# Substitutions in a nanobody against 3-hydroxyacyl-ACP dehydratase

The target was 3-hydroxyacyl-ACP dehydratase from a Bacteroidota bacterium.

Target sequence: MKRISNPKINNEKMLIKGFYKIQKIRSHDSRISASIRLNPDHEVYKGHFPGQPVVPGVIQLQIVKEILEESLGQELHMGKVSSAKYLKIITPEKSGKLQITIDYQKTDEDAYKVNAIIGSGETIFTKVKMILK

Starting nanobody, numbered sequentially rather than by an antibody scheme: QVQLQESGGGLVQPGGSLRLSCAASGSSFTVLIMGWYRQVPGKERELVATIDKFGSTKFADSARGRFTISRGNAKNTVYLQMNNLKPEDTAVYYCWSLTLSRALYNTWGQGTQVTVSS

The predicted pose of the binder on its target:
């Protein structure tokens, strides 16, 4: 049985192409662990913010969605964001490697309740609770 | 192919108020962040305020307490309410957005002049 990553599917699922790359992704039961690397030279940082690159909060939510889509092989849409706690600023120069943990459960309404943590080592940058459909 | 259109600039006396509006238009896009930058001739463009699609805001120190930013989600419109204006607020104000379509783009408006006469 061949295990081939389809580059076209990966490009479409990573709508923020060039912003980050998934280095590793593992799925066990309803938990996904992923490591990503940010691109510190992305054009977004010229506008957010000039002289002080910061990963936008909404992009962090989009990355969580894209990682879950990659793991499930399923296209999802962002629904309600129940909680987004941005505990520390993520800068691509200092925090270029991130670890993302996603715990999810399918609901009765054909949606996913998602709890995600974005961190690096012992540092936690962001905690998110949201619905993806 | 997103376009931003600013309005609401003009001439005002010190201590006065202005409200800037910016509308995003185009096809097949999502606006993730909208905001305002300003530029005085001969200086770099500087942040004034931003608001994301979930309502989280950020302000430059010079604007905090005097300016407010709000977003009309249904129309992809952002408003900047500027109160207690000072001569140093004189600048061209540019609407800015971070927009997701097939890729992630910074999009800028054409600018609207705000002049606070001394």
């Amino acid at each position: 049985m061949k295990r081939i990553s389809n580059p076209k599917i990966n490009n479409e699922k990573m709508l923020i192409k060039g912003f980050y790359k998934i280095q590793k992704i593992r799925s066990h039961d309803s938990r996904i662990s992923a490591s990503i690397r940010l691109n510190p030279d992305h054009e977004v940082y010229k506008g957010h913010f000039p002289g002080q690159p910061v990963v936008p909060g909404v992009i962090q939510l989009q990355i969580v969605k894209e990682i879950l889509e990659e793991s499930l092989g399923q296209e999802l849409h962002m629904g309600k964001v129940s909680s987004a706690k941005y505990l520390k600023i993520i800068t691509p120069e200092k925090s270029g490697k991130l670890q993302i943990t996603i715990d999810y459960q399918k609901t009765d309404e054909d949606a996913y309740k998602v709890n995600a943590i974005i961190g690096s080592g012992e540092t936690i940058f962001t905690k998110v609770k949201m619905i993806l459909k | 192919q997103v376009q931003l259109q600013e309005s609401g600039g003009g001439l005002v006396q010190p201590g006065g108020s202005l409200r800037l509006s910016c509308a995003a238009s185009g096809s097949s896009f999502t606006v993730l962040i909208m905001g305002w930058y300003r530029q005085v001739p001969g200086k770099e463009r500087e942040l004034v305020a931003t608001i994301d699609k979930f309502g989280s805001t950020k302000f430059a120190d010079s604007a905090r307490g005097r300016f407010t930013i709000s977003r009309g989600n249904a129309k992809n419109t952002v408003y900047l309410q500027m109160n207690n204006l000072k001569p140093e607020d004189t600048a061209v104000y540019y609407c800015w957005s971070l927009t997701l379509s097939r890729a992630l783009y910074n999009t800028w408006g054409q600018g609207t002049q705000v002049t606070v006469s001394s």

All structures and binding outcomes described here were computed, and none came from an experiment.

## Trial 1

The binder's CDR3 received lysine in place of Leu98 and alanine in place of both Leu100 and Ser101. Leu98 had rested against target Val44 and Leu100 against target Leu15, which Ser101 only grazed.

The variant was a far poorer predicted binder, so the starting sequence remained the working design. No reliable complex emerged. Trading leucines for a charge and a methyl group probably removed useful hydrophobic contact.

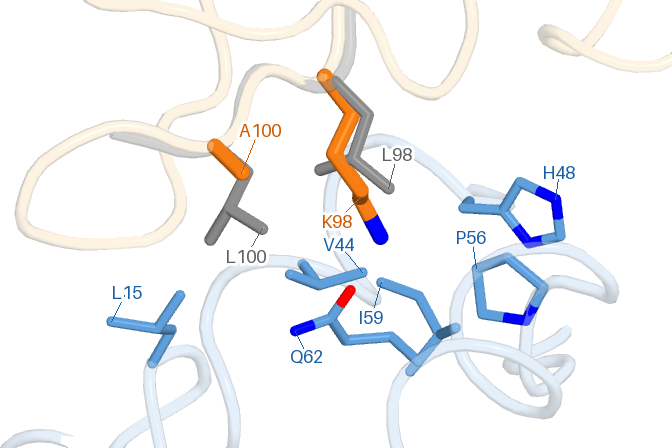
Lysine in place of Leu98 and alanine in place of Leu100, overlaid on the earlier pose near target Leu15 and Val44, with old side chains gray, new ones orange and target residues blue. In every panel, a dashed line is a polar contact in that particular model; a bond that most other predictions lack is treated as absent in the text.

## Trial 2

This trial put leucine in place of binder Asp52, serine in place of Trp96 and lysine in place of Asn106. Asp52 had brushed target Val58, Trp96 had covered target Gly47 and His48, and Asn106 had hydrogen-bonded to the backbone of target Glu43.

The combination was predicted to diminish binding greatly and was dropped. Its placement on the target was uncertain. Losing a broad ring or a hydrogen bond could have been responsible, but the effects were not separated.

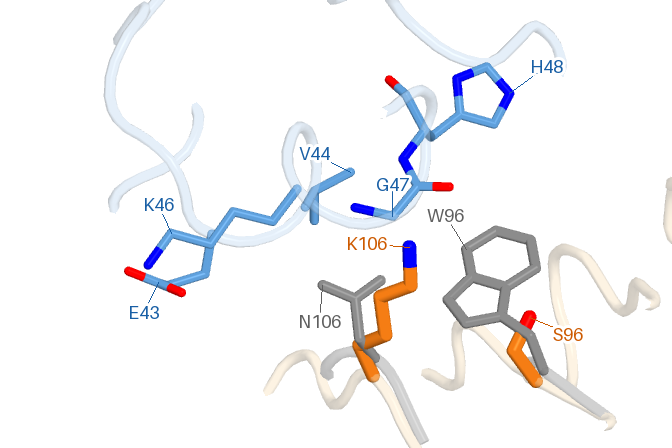
Lysine in place of Asn106 and serine in place of Trp96, overlaid on the earlier pose near target Glu43, Gly47 and His48.

## Trial 3

The binder's CDR2 took asparagine in place of Ser56, which had no stable contact with the target.

Predicted binding was essentially unchanged, and serine stayed. Asn56 also made no lasting contact, which probably explained the indifference, although binder Asn106 gained one with target Val44.

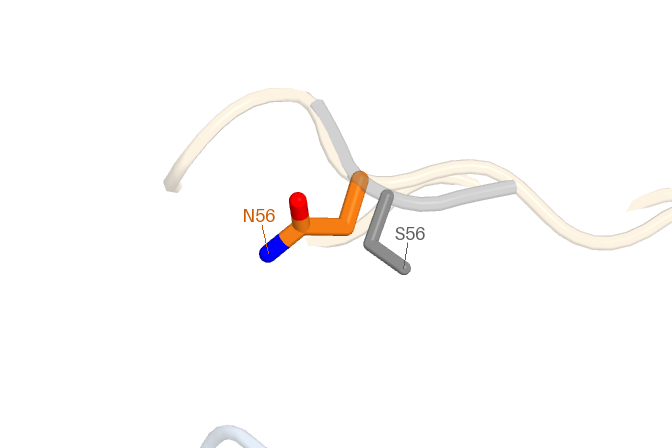
Asparagine in place of Ser56, with no target residue close enough to draw.

## Trial 4

Tryptophan was tried in place of binder Leu98, the CDR3 residue lying against target Val44.

The result was expected to be a weaker binder and was set aside. Yet Trp98 reached target Phe19, Val44, Tyr45, His48, Pro56 and Ile59 and hydrogen-bonded to the Val44 backbone, while binder Asn106 also met Val44. These added contacts did not explain the loss; the bulky ring may have fitted only with strain.

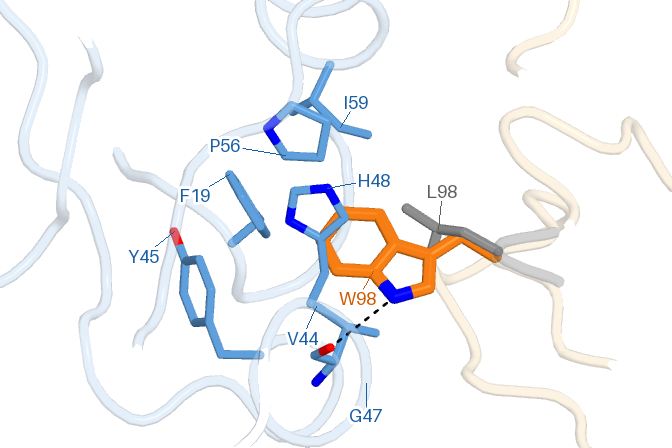
Tryptophan in place of Leu98, among target Phe19, Val44, His48, Pro56 and Ile59.

## Trial 5

The same site next received isoleucine in place of Leu98, whose partner had been target Val44.

This substitution was predicted to boost binding and entered the working design. Ile98 kept Val44 and added target His48, while binder Leu100 gained target Gln62 and binder Asn106 gained Val44. Isoleucine matches leucine in size but branches closer to the backbone, so the benefit probably came from shape.

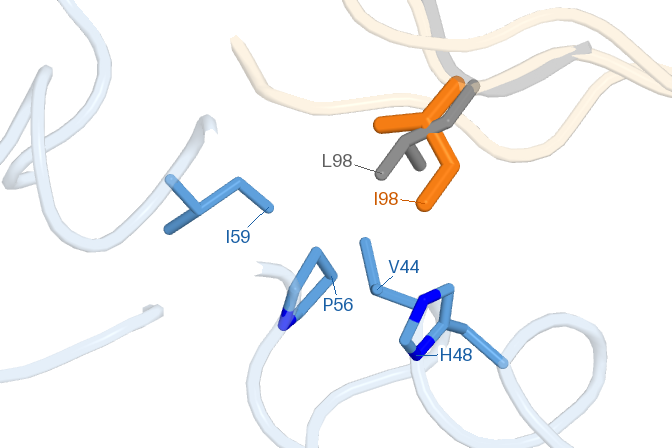
Isoleucine in place of Leu98, beside target Val44 and His48.

## Trial 6

The binder received isoleucine in place of Leu32 and asparagine in place of both Phe54 and Leu104, one substitution in each CDR. Leu32 had touched target Val58, Phe54 had covered target Val58, Leu61, Met78 and Val81, and Leu104 had sat among target Phe19, His42, Val44 and Ile59.

Predicted binding fell steeply, and the variant was discarded. It had no dependable bound structure. Small polar amides were probably ill suited to these largely hydrophobic patches.

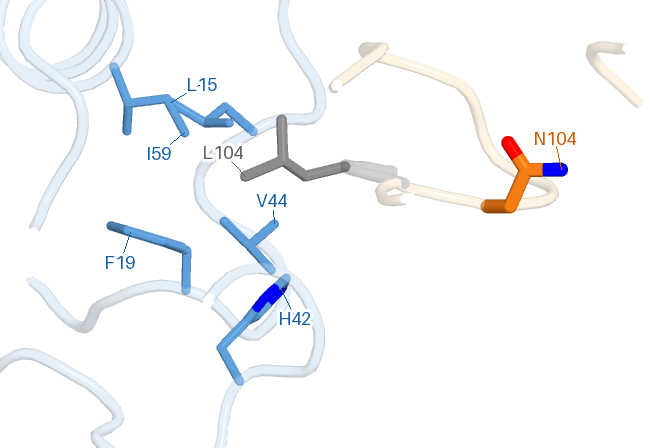
Asparagine in place of Leu104, overlaid on the earlier pose near target Phe19, His42, Val44 and Ile59.

## Trial 7

This variant carried leucine in place of binder Ile33, glycine in place of Ser101 and isoleucine in place of Asn106. Ile33, in CDR1, had pressed against target Pro56 and Val58, while Ser101 had no regular partner. Asn106 had touched target Val44 and hydrogen-bonded to the backbones of target Glu43 and Val44.

It was a poorer predicted binder and was not kept. Leu33 only skimmed target His48 and Pro56, Gly101 stayed free, and binder Ile98 lost His48. Ile106 lay against target Glu43, but its side chain could not hydrogen-bond. Looser packing and the missing bonds may both have contributed.

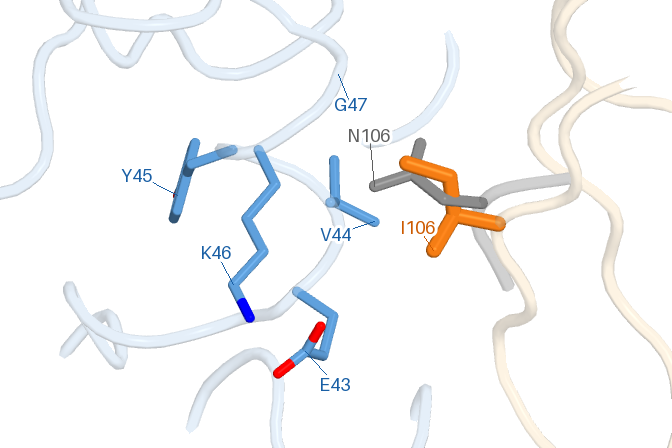
Isoleucine in place of Asn106, beside target Glu43 and Val44.

## Trial 8

The binder took valine in place of Phe54, asparagine in place of Ser56 and arginine in place of Ala103. Only Phe54 had steadily touched the target, at Val58, Leu61, Met78 and Val81.

Expected to be a stronger binder, this variant became the working design. Arg103, in CDR3, formed a salt bridge with target Glu43. Val54 retained only target Leu61, Asn56 grazed target Tyr86, and binder Leu32 lost target Val58. Since Asn56 alone had made little difference, the new charge pair was a plausible cause, although valine's share was not isolated.

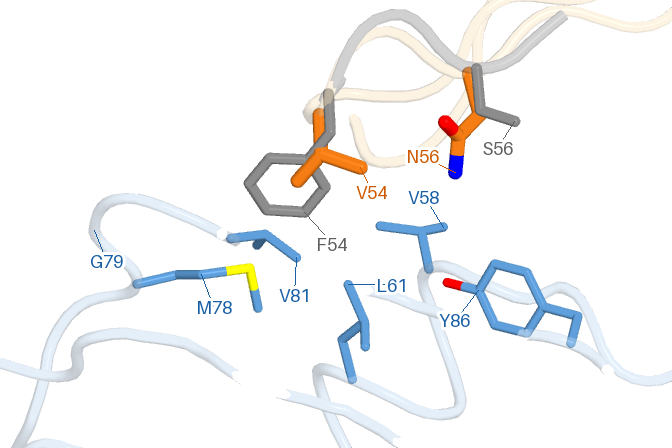
Valine in place of Phe54 and asparagine in place of Ser56, near target Leu61, Val81 and Tyr86.

## Trial 9

Proline was put in place of binder Ile33, which had rested on target Pro56 and Val58.

This single substitution was predicted to diminish binding severely and was rejected. Pro33 made only glancing contact with target His48, Pro56 and Val58. Elsewhere, binder Val54 lost target Leu61, although Leu32 gained target Val58 and Ile59, and Ile98 gained target Pro56. Proline probably lacked isoleucine's fit and may also have distorted the backbone.

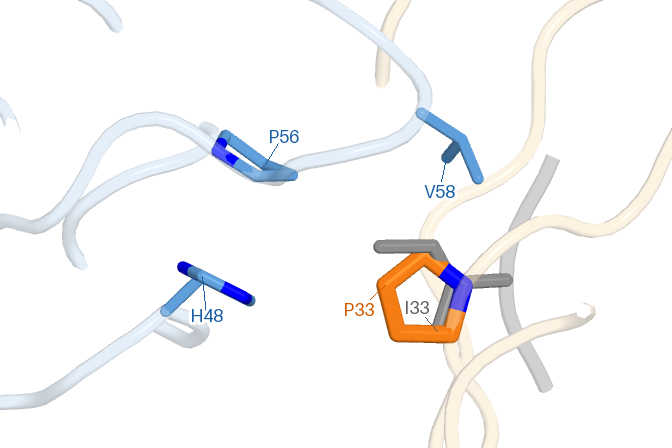
Proline in place of Ile33, facing target His48, Pro56 and Val58.

## Trial 10

The binder's CDR3 received glutamine in place of Ile98, glycine in place of Leu100 and asparagine in place of Leu104. Ile98 had contacted target Val44 and His48, Leu100 had brushed target Met14 and Gln62, and Leu104 had nestled among target Phe19, His42, Val44 and Ile59.

A much weaker binder was expected, and the working design stood. No trustworthy binding geometry was found, plausibly because the loop had lost much of its hydrophobic surface.

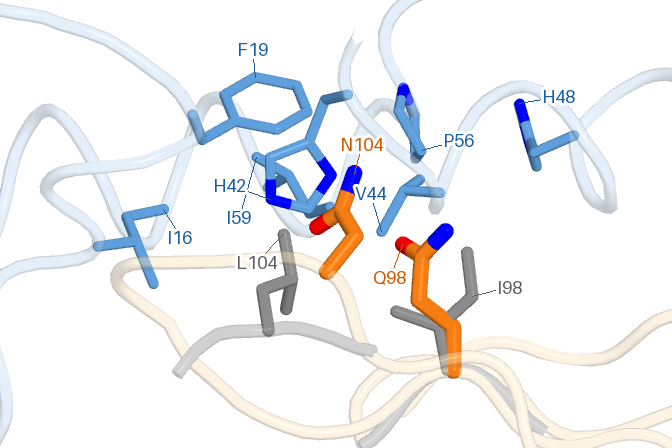
Asparagine in place of Leu104 and glutamine in place of Ile98, overlaid on the earlier pose near target Phe19, Val44 and His48.

## Trial 11

This trial combined lysine in place of binder Thr30, arginine in place of Trp96 and histidine in place of Ser101. Thr30 had no persistent contact, Trp96 had lain over target Gly47 and His48, and Ser101 had just reached target Glu12.

The variant was a far poorer predicted binder and went no further. It could not be positioned reliably. As in trial 2, suspicion fell on the loss of tryptophan's flat ring, though this was never tested alone.

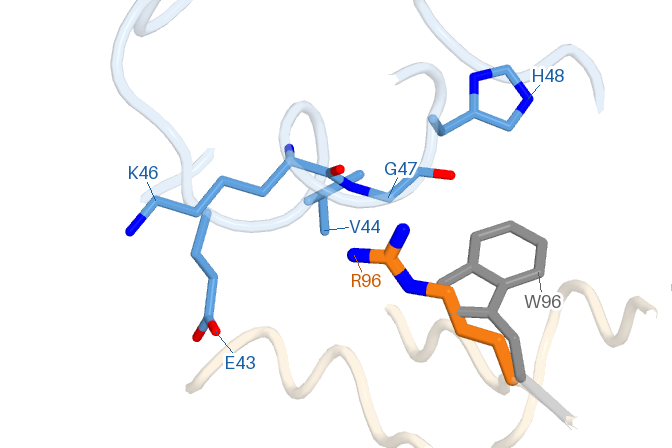
Arginine in place of Trp96, overlaid on the earlier pose near target Gly47 and His48.

## Trial 12

The binder's CDR1 took threonine in place of Ser28, which had lightly touched target Glu12.

Predicted binding stayed about level, and serine was retained. Thr28 made no consistent contact, suggesting that this peripheral site contributed little.

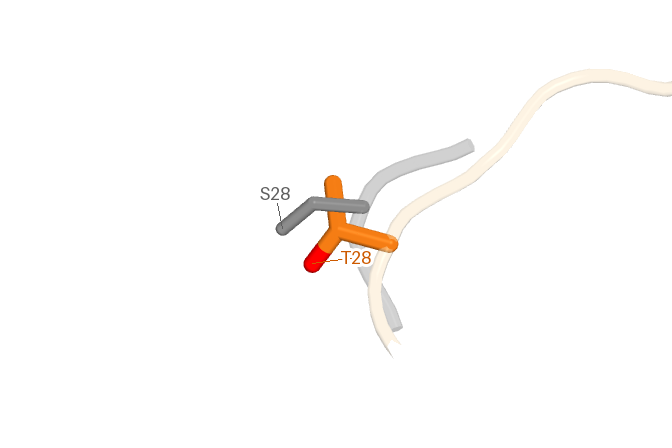
Threonine in place of Ser28, with no target residue close enough to draw.

## Trial 13

Isoleucine was introduced in place of binder Thr99, a CDR3 residue without a stable target partner.

The variant was a better predicted binder and became the working design. Ile99 had no stable partner either, so contacts did not explain the gain. An effect on the loop's own conformation was one possibility.

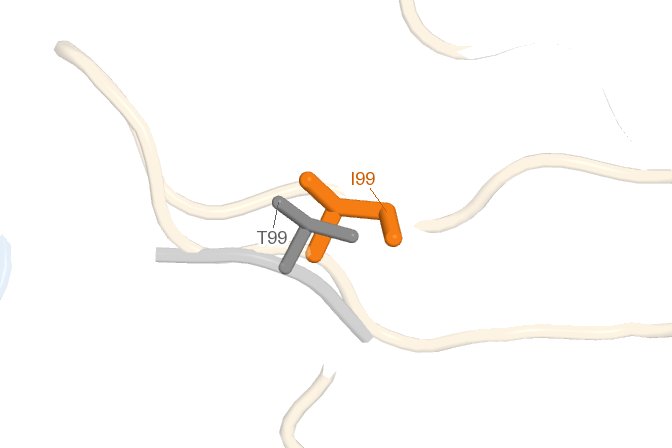
Isoleucine in place of Thr99, with no target residue near enough to show.

## Trial 14

The binder's CDR2 received leucine in place of Asp52, isoleucine in place of Lys53 and tryptophan in place of Val54. Asp52 and Lys53 had leaned on target Val58, and Val54 on target Leu61 and Val81.

Together they were predicted to diminish binding sharply, and none was kept. Trp54 spread over target Val58, Leu61, Met78 and Val81, but Leu52 lost steady contact and Ile53 scarcely reached Val58. The large ring may have displaced its neighbours, or the charged residues may have supported the loop's shape.

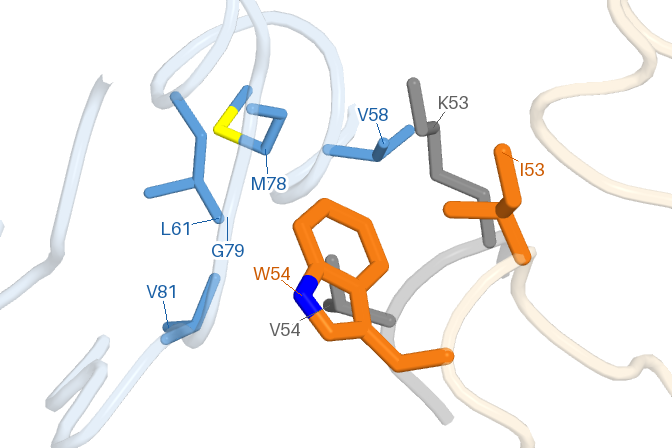
Tryptophan in place of Val54 and isoleucine in place of Lys53, near target Val58, Leu61, Met78 and Val81.

## Trial 15

The binder took threonine in place of Leu32, leucine in place of Ile33 and tyrosine in place of Arg102. Leu32 had contacted target Ile59, Ile33 had met target Pro56 and Val58, and Arg102 had grazed target Lys17.

The variant was expected to be a weaker binder and was not adopted. Thr32 and Tyr102 kept their predecessors' contacts, but Leu33 merely brushed target His48. This echoed trial 7 and suggested that leucine fitted poorly here, though neither trial isolated it.

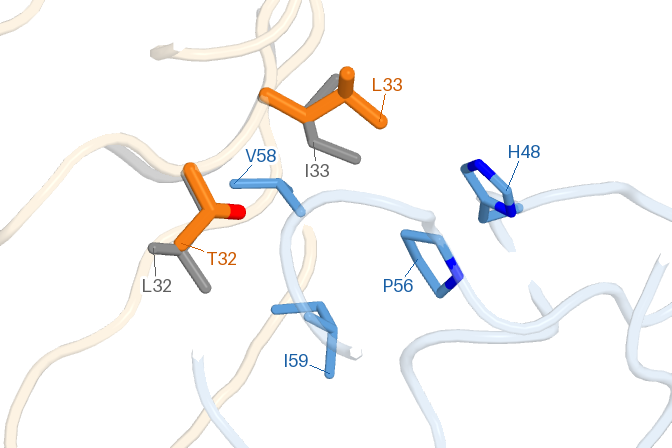
Leucine in place of Ile33 and threonine in place of Leu32, near target His48, Pro56, Val58 and Ile59.

## The final design and what the target favored

The best design came from trial 13 and was a far better predicted binder than the start. It carried the new residues Val54, Asn56, Ile98, Ile99 and Arg103.

Final sequence: QVQLQESGGGLVQPGGSLRLSCAASGSSFTVLIMGWYRQVPGKERELVATIDKVGNTKFADSARGRFTISRGNAKNTVYLQMNNLKPEDTAVYYCWSIILSRRLYNTWGQGTQVTVSS

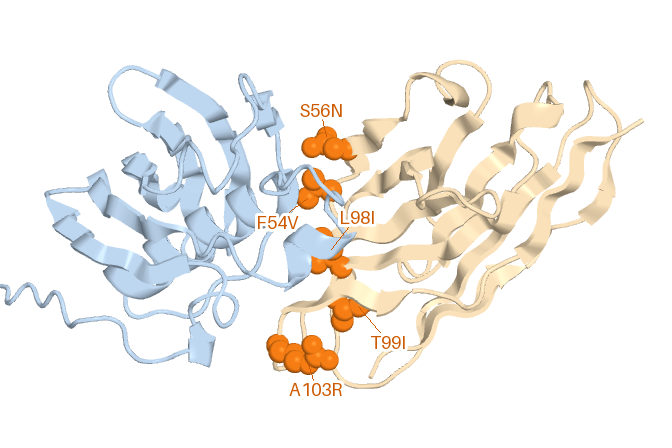
The final complex, with the target pale blue, the binder pale orange and the substituted side chains as orange spheres.

The predictions favored a closely fitted hydrophobic centre: binder Ile33 on target Pro56 and Val58, Trp96 over target Gly47 and His48, Ile98 against target Val44 and His48, and Leu104 among target Ile16, Phe19, His42, Val44 and Ile59. Valine sufficed at binder position 54, facing target Leu61 and Val81, and Ile99 helped without steady contact. The binder's framework residues Tyr37 and Leu47, with Lys58 of CDR2, met the target's Gly47 to Pro50 stretch but were never varied.

Around target Glu43, the predictions favored polar partners, with binder Arg103 pairing with its charge and Asn106 bonding to the backbone. They disfavored proline at binder position 33 and tryptophan at 98. On the less direct evidence of combined substitutions, they also disfavored leucine at 33, losing Trp96 or Asn106, a wholly hydrophobic run from 52 to 54, and polar side chains at 54, 98 or 104.